A minibinder against an Actinomycetaceae peptidase M23 domain protein

The starting design is an 89-residue minibinder that rests two helices and a strand against a peptidase M23 domain-containing protein from Actinomycetaceae.

Target sequence: MLAGALSVSVAAWAGAAQPLRDAREPWLWPSGDPVPVARAFDDLEHNWLPGHRGVDLDVLVGSPVYAPADGTVVVAGVIVDRPVVSVSHGSVRSTFEPVEATVTPGDEVRKGDVIGHVASGHSPGALHWGVKSGPRTYHDPLRFLVGPIVLKPWE

Starting design: DLYYDENLSKEESYLIKEAHFRLKRIVAKYSGDKKKFKEDLEELINFINKFRNAASLYIYLTVKFFYFLKKNKKVKKMLRELNLKPEIV

The predicted pose of the binder on its target:
């Protein structure tokens, strides 16, 4: 039962991903724990093409949203007609919608801090999470989540 | 259904099913032997962690793993009683 290991043990992929993971602590899922991804990021050839510029996470309305990494709140409020929270992590920014903020612009947050609660109005997958490094430069948020699973004491 | 199911190779799909079945067997076979349970769970976790460089597969493996733990009240209670908290670091 080892035939499947050939497709996932490709050494070239392992080498390409290491600088990002080695240089940075893995991010926390904004849901706290991994949840189903209702709609994935569209890895488009060009940044001007239409497509999904984040991921939609399958969580319940009212669920807490956690800061995926240390950062500074840069948006917390209604943009057009949706509540939005954005956190700058330095070179990149996370945006979460629709999210009723429990934080205020300028607040510093640590990885794992609650920054708001999922609001209604987005389906499928009640929480949209985007990661960007420029006005039209988007990244697949899931690439930031590849830390190892460990067993820790509950406390 | 997880969104990534149709984008995975046959081999990747097999690995996900194998990890899921192993987790179910570990839980089903628990007979009060905390050490054996922890060892089996650690072995499964180590197996999953080997795929960290295959991001899509790894994400799917971790989602399946934590979703099972979240959904299964017996396992949640067992992990708390054993003082074992799986998490991504």
């Amino acid at each position: 039962m080892l035939a499947g290991a050939l497709s996932v043990s490709v050494a070239a992929w392992a080498g390409a991903a290491q600088p990002l993971r080695d240089a940075r602590e893995p991010w926390l899922w904004p849901s706290g724990d991994p949840v189903p991804v209702a709609r994935a990021f569209d890895d488009l050839e060009h940044n001007w093409l239409p497509g999904h510029r984040g991921v939609d996470l399958d969580v319940l309305v009212g669920s807490p949203v956690y800061a995926p990494a240390d950062g500074t709140v840069v948006v917390a409020g209604v943009i057009v007609d949706r509540p939005v929270v954005s956190v700058s992590h330095g070179s990149v920014r996370s945006t979460f919608e629709p999210v009723e903020a429990t934080v205020t612009p300028g607040d510093e947050v640590r990885k794992g801090d609650v920054i708001g609660h999922v609001a209604s109005g987005h389906s499928p997958g009640a929480l949209h999470w985007g990661v960007k490094s420029g006005p039209r430069t988007y990244h697949d948020p899931l690439r930031f989540l590849v830390g190892p699973i460990v067993l820790k004491p509950w406390e | 259904d997880l969104y990534y199911d149709e984008n995975l190779s046959k081999e990747e799909s097999y690995l996900i099913k194998e990890a899921h079945f192993r987790l179910k067997r570990i839980v089903a076979k628990y007979s009060g032997d905390k050490k054996k349970f922890k060892e089996d769970l650690e072995e499964l976790i180590n197996f999953i962690n080997k795929f960290r460089n295959a991001a899509s597969l790894y994400i799917y493996l971790t989602v399946k793993f934590f979703y099972f733990l979240k959904k299964n009240k017996k396992v949640k209670k067992m992990l708390r009683e054993l003082n074992l908290k799986p998490e991504i670091v």

The binder's strand, residues 84 to 88, pairs with the target's C-terminal strand, Ile149 to Pro153. Its second helix covers target Ile149 and Leu151, while its third reaches target Trp29, Pro34 to Pro36 and Leu142. All structures and outcomes here are computed, with effects judged by comparing predicted interfaces, and nothing is measured. Every change is made in the binder, on the best design so far.

The first mutant combines p.Glu11Gly, in the first helix, with p.Ala54Tyr, in the loop before the third. Neither original residue touches the target consistently. The pair is predicted to be damaging, and the binder can no longer be placed reliably. Glycine may weaken the helix, or tyrosine may crowd the loop, but the two cannot be separated.

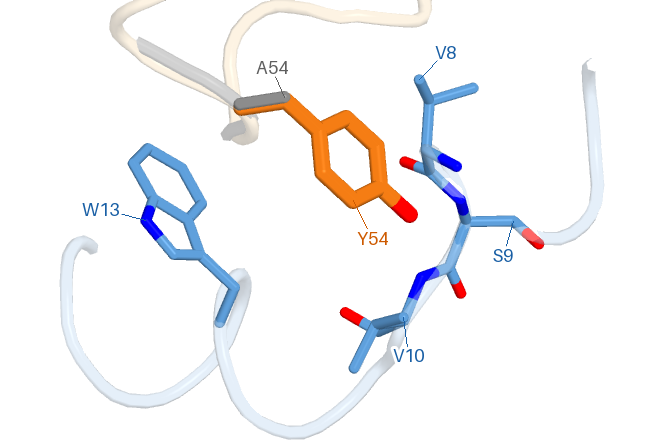
The p.Ala54Tyr change, overlaid on the earlier pose near target Val8, Ser9, Val10 and Trp13, with the old side chain gray, the new one orange and target residues blue. Here and below, any dashes link polar atoms that lie close in one sampled model; the description keeps to bonds found in a majority of the models.

Next, p.Leu41Ser replaces a second-helix leucine that lies against target Leu151. The mutant comes out behind in the prediction, with no dependable binding mode. A small polar serine probably leaves that leucine poorly covered.

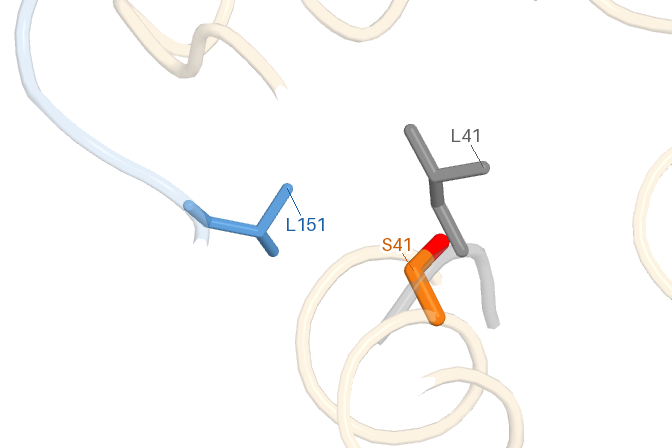
The p.Leu41Ser change beside target Leu151.

In the fourth helix, p.Arg80Glu reverses the charge of a residue resting on target Trp154. This is expected to hurt, and the placement becomes uncertain. Arginine can lie favorably across an aromatic ring, which the shorter, negative glutamate is unlikely to imitate.

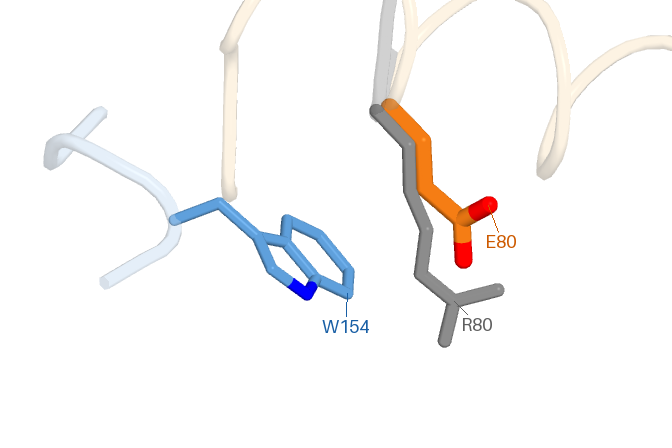
The p.Arg80Glu change, overlaid on the earlier pose by target Trp154.

The change p.Ser9Leu falls at a loop position with no regular target contact. It is inferior by the score and yields no convincing complex. The contacts do not explain why.

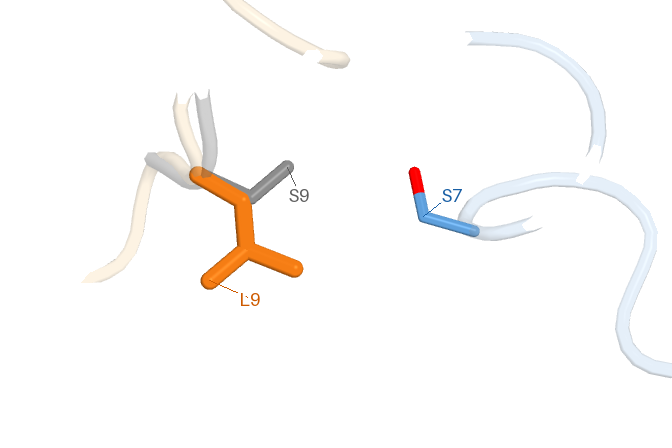
The p.Ser9Leu change, overlaid on the earlier pose near target Ser7.

At the start of the third helix, p.Ala55Pro replaces an alanine that only grazes target Val146. The change is predicted to be strongly advantageous, and this becomes the best design so far. Pro55 sits against target Arg143 and Val146, and binder Tyr3 picks up target Asp58. Proline is well suited to the first turn of a helix, so it plausibly steadies the backbone while its ring supplies more nonpolar surface.

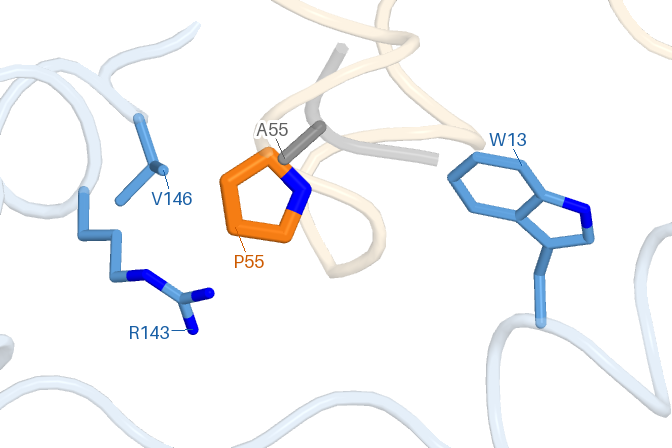
The p.Ala55Pro change with target Trp13, Arg143 and Val146.

The following mutant pairs p.Glu12Val, at a first-helix position without lasting target contact, with p.Arg80Ile, at the arginine on target Trp154. It comes out behind in the prediction. Val12 stays clear of the target and Ile80 still meets the tryptophan, as binder Asn83 now does too, but the binder shifts and its Tyr3 loses target Pro36, Ala38 and Asp58. Either change could be responsible.

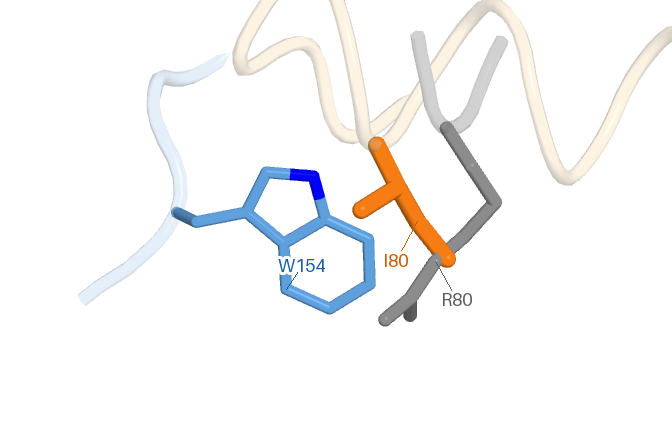
The p.Arg80Ile change beside target Trp154.

Binder Val63, in the third helix, nestles among target Trp29, Val35 and Pro36, and p.Val63Thr exchanges one of its methyl groups for a hydroxyl. The mutant is far inferior by the score, with no trustworthy placement. Since the shape is almost unchanged, the likely cost is burying a polar group in a nonpolar patch.

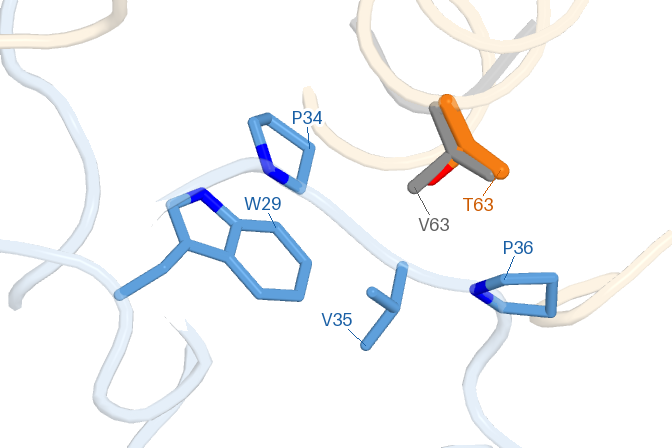
The p.Val63Thr change, overlaid on the earlier pose among target Trp29, Pro34, Val35 and Pro36.

Then p.Glu12Arg comes together with p.Phe65Val. The glutamate makes no consistent target contact, while the third-helix phenylalanine leans on target Ile149. The combination is predicted to be severely damaging, and no reliable arrangement emerges. Shrinking the ring could open a gap beside that isoleucine, although the charge reversal may also contribute.

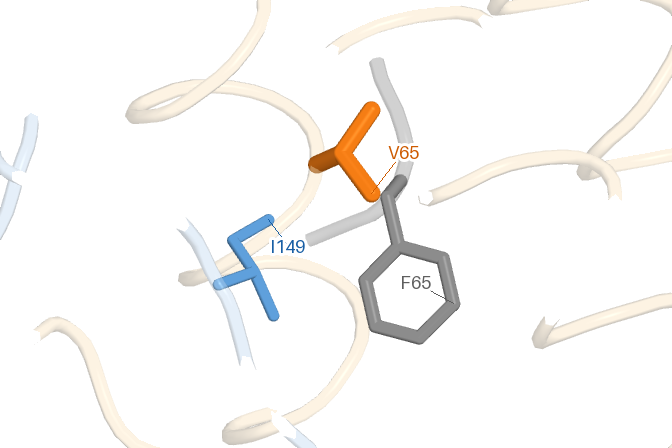
The p.Phe65Val change beside target Ile149.

With p.Ile59Ala, the third helix gives up a branched side chain that touches target Trp29 and Leu142. The mutant is superior by the score and becomes the best design so far. Ala59 keeps only the leucine contact, and binder Arg52 leaves target Gly147. However, binder Leu2 gains target Pro36, binder Val63 gains target Pro34, and binder Tyr58 gains a hydrogen bond to the backbone of target Ile149. The smaller residue seems to let the helix settle more comfortably.

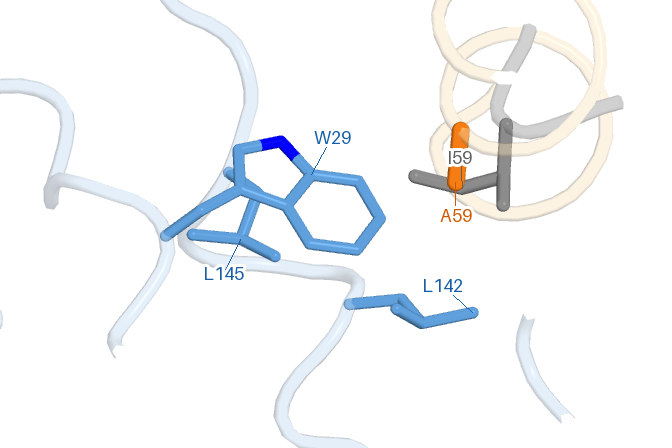
The p.Ile59Ala change with target Trp29, Leu142 and Leu145.

The next mutant carries p.Ser56Leu and p.Lys85Arg. The serine, in the third helix, just brushes target Asp140; the lysine, in the strand, pairs its backbone with target Lys152 and lies on target Trp154. The pair comes out far ahead in the prediction, and both changes are carried forward. Leu56 meets target Leu142 and Arg143, while Arg85 repeats the lysine's contacts. Binder Tyr60, Phe66 and Glu87 add packing against target Leu142, Asp33 and Lys152 respectively, though binder Glu42 loses target Leu151 and binder Val63 loses target Pro34. Extra nonpolar cover for Leu142 is a plausible explanation, but this mutant alone cannot divide the credit.

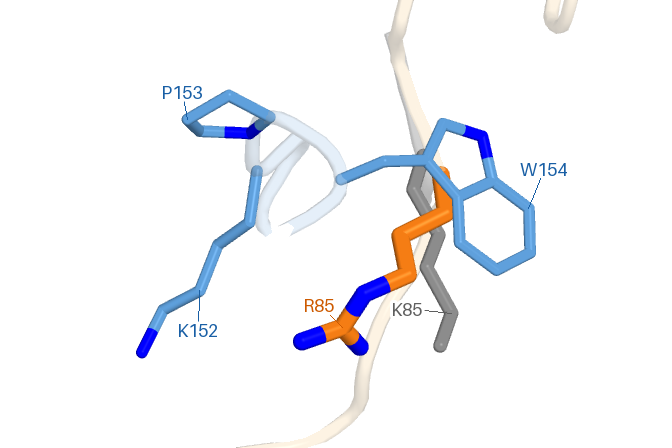
The p.Lys85Arg change with target Lys152, Pro153 and Trp154.

Now p.Asn49Ile is combined with p.Arg85Tyr. The second-helix asparagine touches target Pro148 and Ile149 and hydrogen-bonds to the latter's backbone; the arginine lies along target Lys152 and Trp154. Together they are expected to hurt. Tyr85 keeps the strand pairing and spreads over target Lys152, Pro153 and Trp154, but Ile49 retains only target Pro148, and binder Ile48 also loses target Ile149. The missing hydrogen bond, which an isoleucine side chain cannot make, is the natural suspect, though neither change is tested alone.

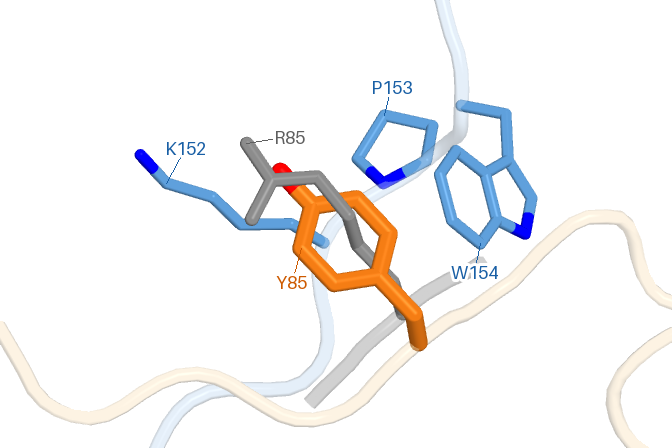
The p.Arg85Tyr change with target Lys152, Pro153 and Trp154.

In the second helix, p.Glu42Lys flips the charge of a residue that by now scarcely reaches target Leu151. It is predicted to be tolerated, with about the same result, and is not kept. Lys42 lies against the leucine, while binder Asn83 trades its hold on target Trp154 for contact with Pro153. Charge appears to matter little here.

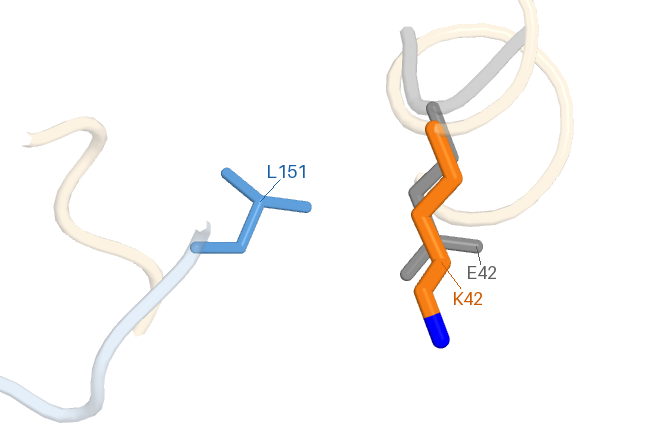
The p.Glu42Lys change beside target Leu151.

The change p.Arg85Lys restores the original residue in place of the arginine paired with target Lys152 and resting on Trp154. The prediction comes out about level, so arginine stays. Lysine makes the same contacts, and binder Glu87 merely loses its packing against target Lys152. This points to Leu56 as the main source of the earlier joint gain.

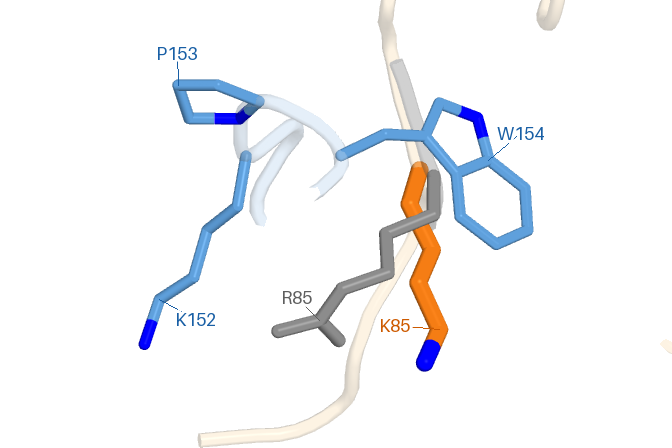
The p.Arg85Lys change with target Lys152, Pro153 and Trp154.

Another mutant joins p.Pro55Leu to p.Ile88Tyr. The proline contacts target Arg143 and Val146, and the strand isoleucine fits against target Pro34, Gly147 and Ile149. It falls far behind in the prediction and has no credible binding mode. Losing the rigid helix start, forcing a large ring into the isoleucine's space, or both could account for this.

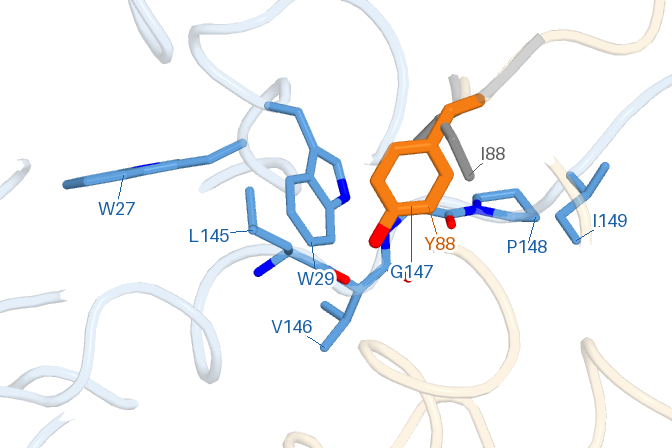
The p.Ile88Tyr change, overlaid on the earlier pose near target Trp27, Trp29 and Leu145 through Ile149.

In the third helix, p.Phe66Trp enlarges a ring that touches target Asp33, Pro34 and Ile149. The mutant is inferior by the score. Trp66 keeps those partners, and binder Tyr3 gains target Val37, Ala38 and Asp58. However, binder Ile48, Leu56 and Tyr60 lose target Ile149, Arg143 and Leu142 respectively. The bulkier ring may prop the helices away from more useful contacts.

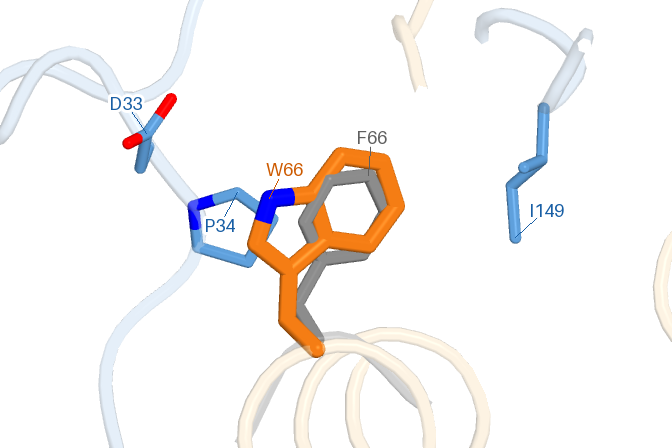
The p.Phe66Trp change with target Asp33, Pro34 and Ile149.

Within the strand, p.Pro86Arg replaces a proline that only skims target Ile149, Val150 and Leu151. This is expected to hurt badly. Arg86 makes only glancing contact with target Asp33, Val150 and Leu151, and despite a few gains elsewhere, binder Ile48, Leu56 and Tyr60 lose the same contacts as with Trp66. Proline may hold the strand in shape, or the long charged side chain may fit poorly in these largely nonpolar surroundings.

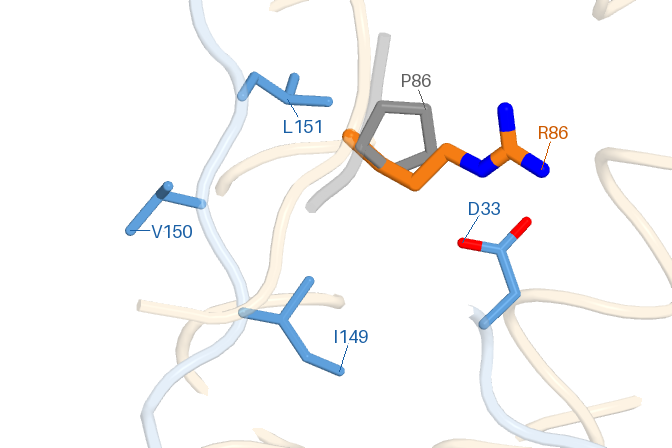
The p.Pro86Arg change with target Asp33, Ile149, Val150 and Leu151.

Binder Tyr58, in the third helix, lies over target Val146 and Gly147 and hydrogen-bonds to the backbone of target Gly147 and Ile149; p.Tyr58Pro substitutes a proline. The change is predicted to be highly damaging. Pro58 reaches only target Val146, and the binder moves, its Pro55 losing both partners and its Arg52 losing a hydrogen bond to the Val146 backbone. Proline cannot replace the tyrosine's hydrogen bonds, and this far into the helix it may also distort the turn.

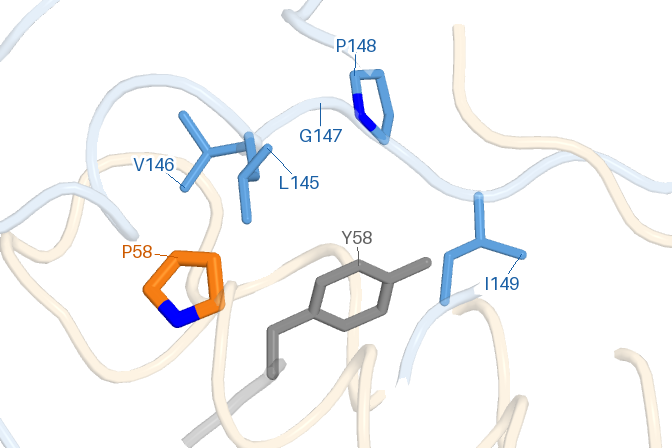
The p.Tyr58Pro change with target Leu145 through Ile149.

The change p.Glu87Leu replaces a strand glutamate that pairs its backbone with target Val150 and both touches and forms a salt bridge with target Lys152. It is predicted to be tolerated, with no real gain, and glutamate is retained. Leu87 preserves the backbone pairing and rests on both target residues. Either the salt bridge contributes little or the new nonpolar contact makes up for it.

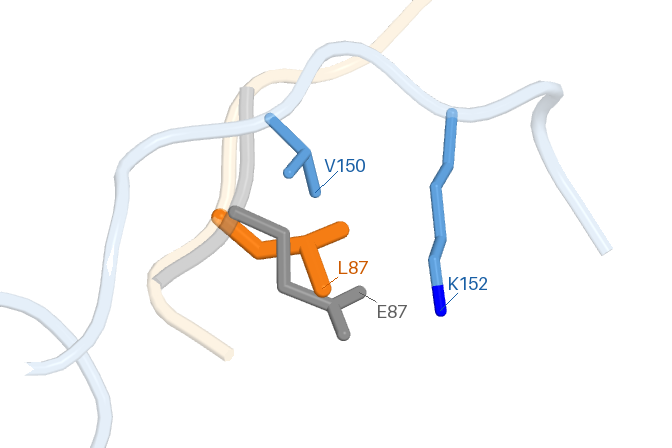
The p.Glu87Leu change by target Val150 and Lys152, with the old binder overlaid on the new pose.

The best design overall carries p.Ala55Pro, p.Ser56Leu, p.Ile59Ala and p.Lys85Arg. It is far superior to the start by the score, and its interface is predicted with confidence.

Final design: DLYYDENLSKEESYLIKEAHFRLKRIVAKYSGDKKKFKEDLEELINFINKFRNAPLLYAYLTVKFFYFLKKNKKVKKMLRELNLRPEIV

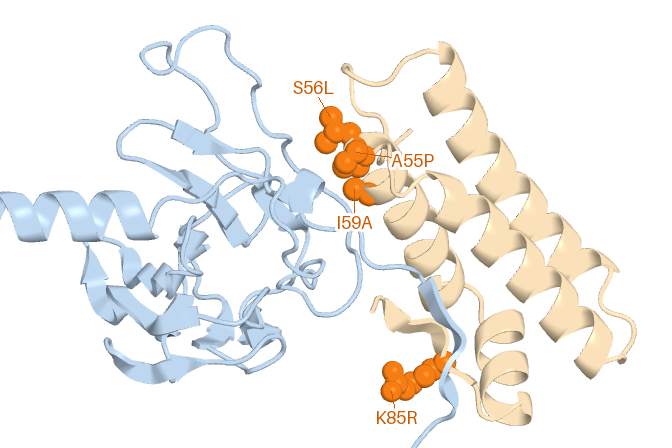
The whole final complex, with the target pale blue, the binder pale orange and side chains that differ from the start as orange spheres.

For this target, the predictions favor a binder that pairs a strand with the C-terminal segment and surrounds that segment with closely fitted nonpolar side chains. Binder residues 85, 87 and 89 supply the backbone pairing, and side chains there have some freedom: lysine or arginine at 85, glutamate or leucine at 87. Between them, proline is strongly preferred to arginine at 86. Binder Leu41 and Ile45 cover target Leu151, while binder Ile45, Ile48, Phe65, Phe66 and Ile88 gather around target Ile149. The polar groups worth keeping are those reaching the target's backbone, clearly Tyr58 and probably Asn49.

The predicted gains cluster where the binder's third helix meets target Leu142, Arg143 and Val146, which suits a rigid proline at 55, a nonpolar leucine at 56 and a small alanine at 59. The predictions disfavor polar replacements at binder positions 41 and 63, a larger ring at 66, proline at 58 and, in the starting design at least, glutamate at 80.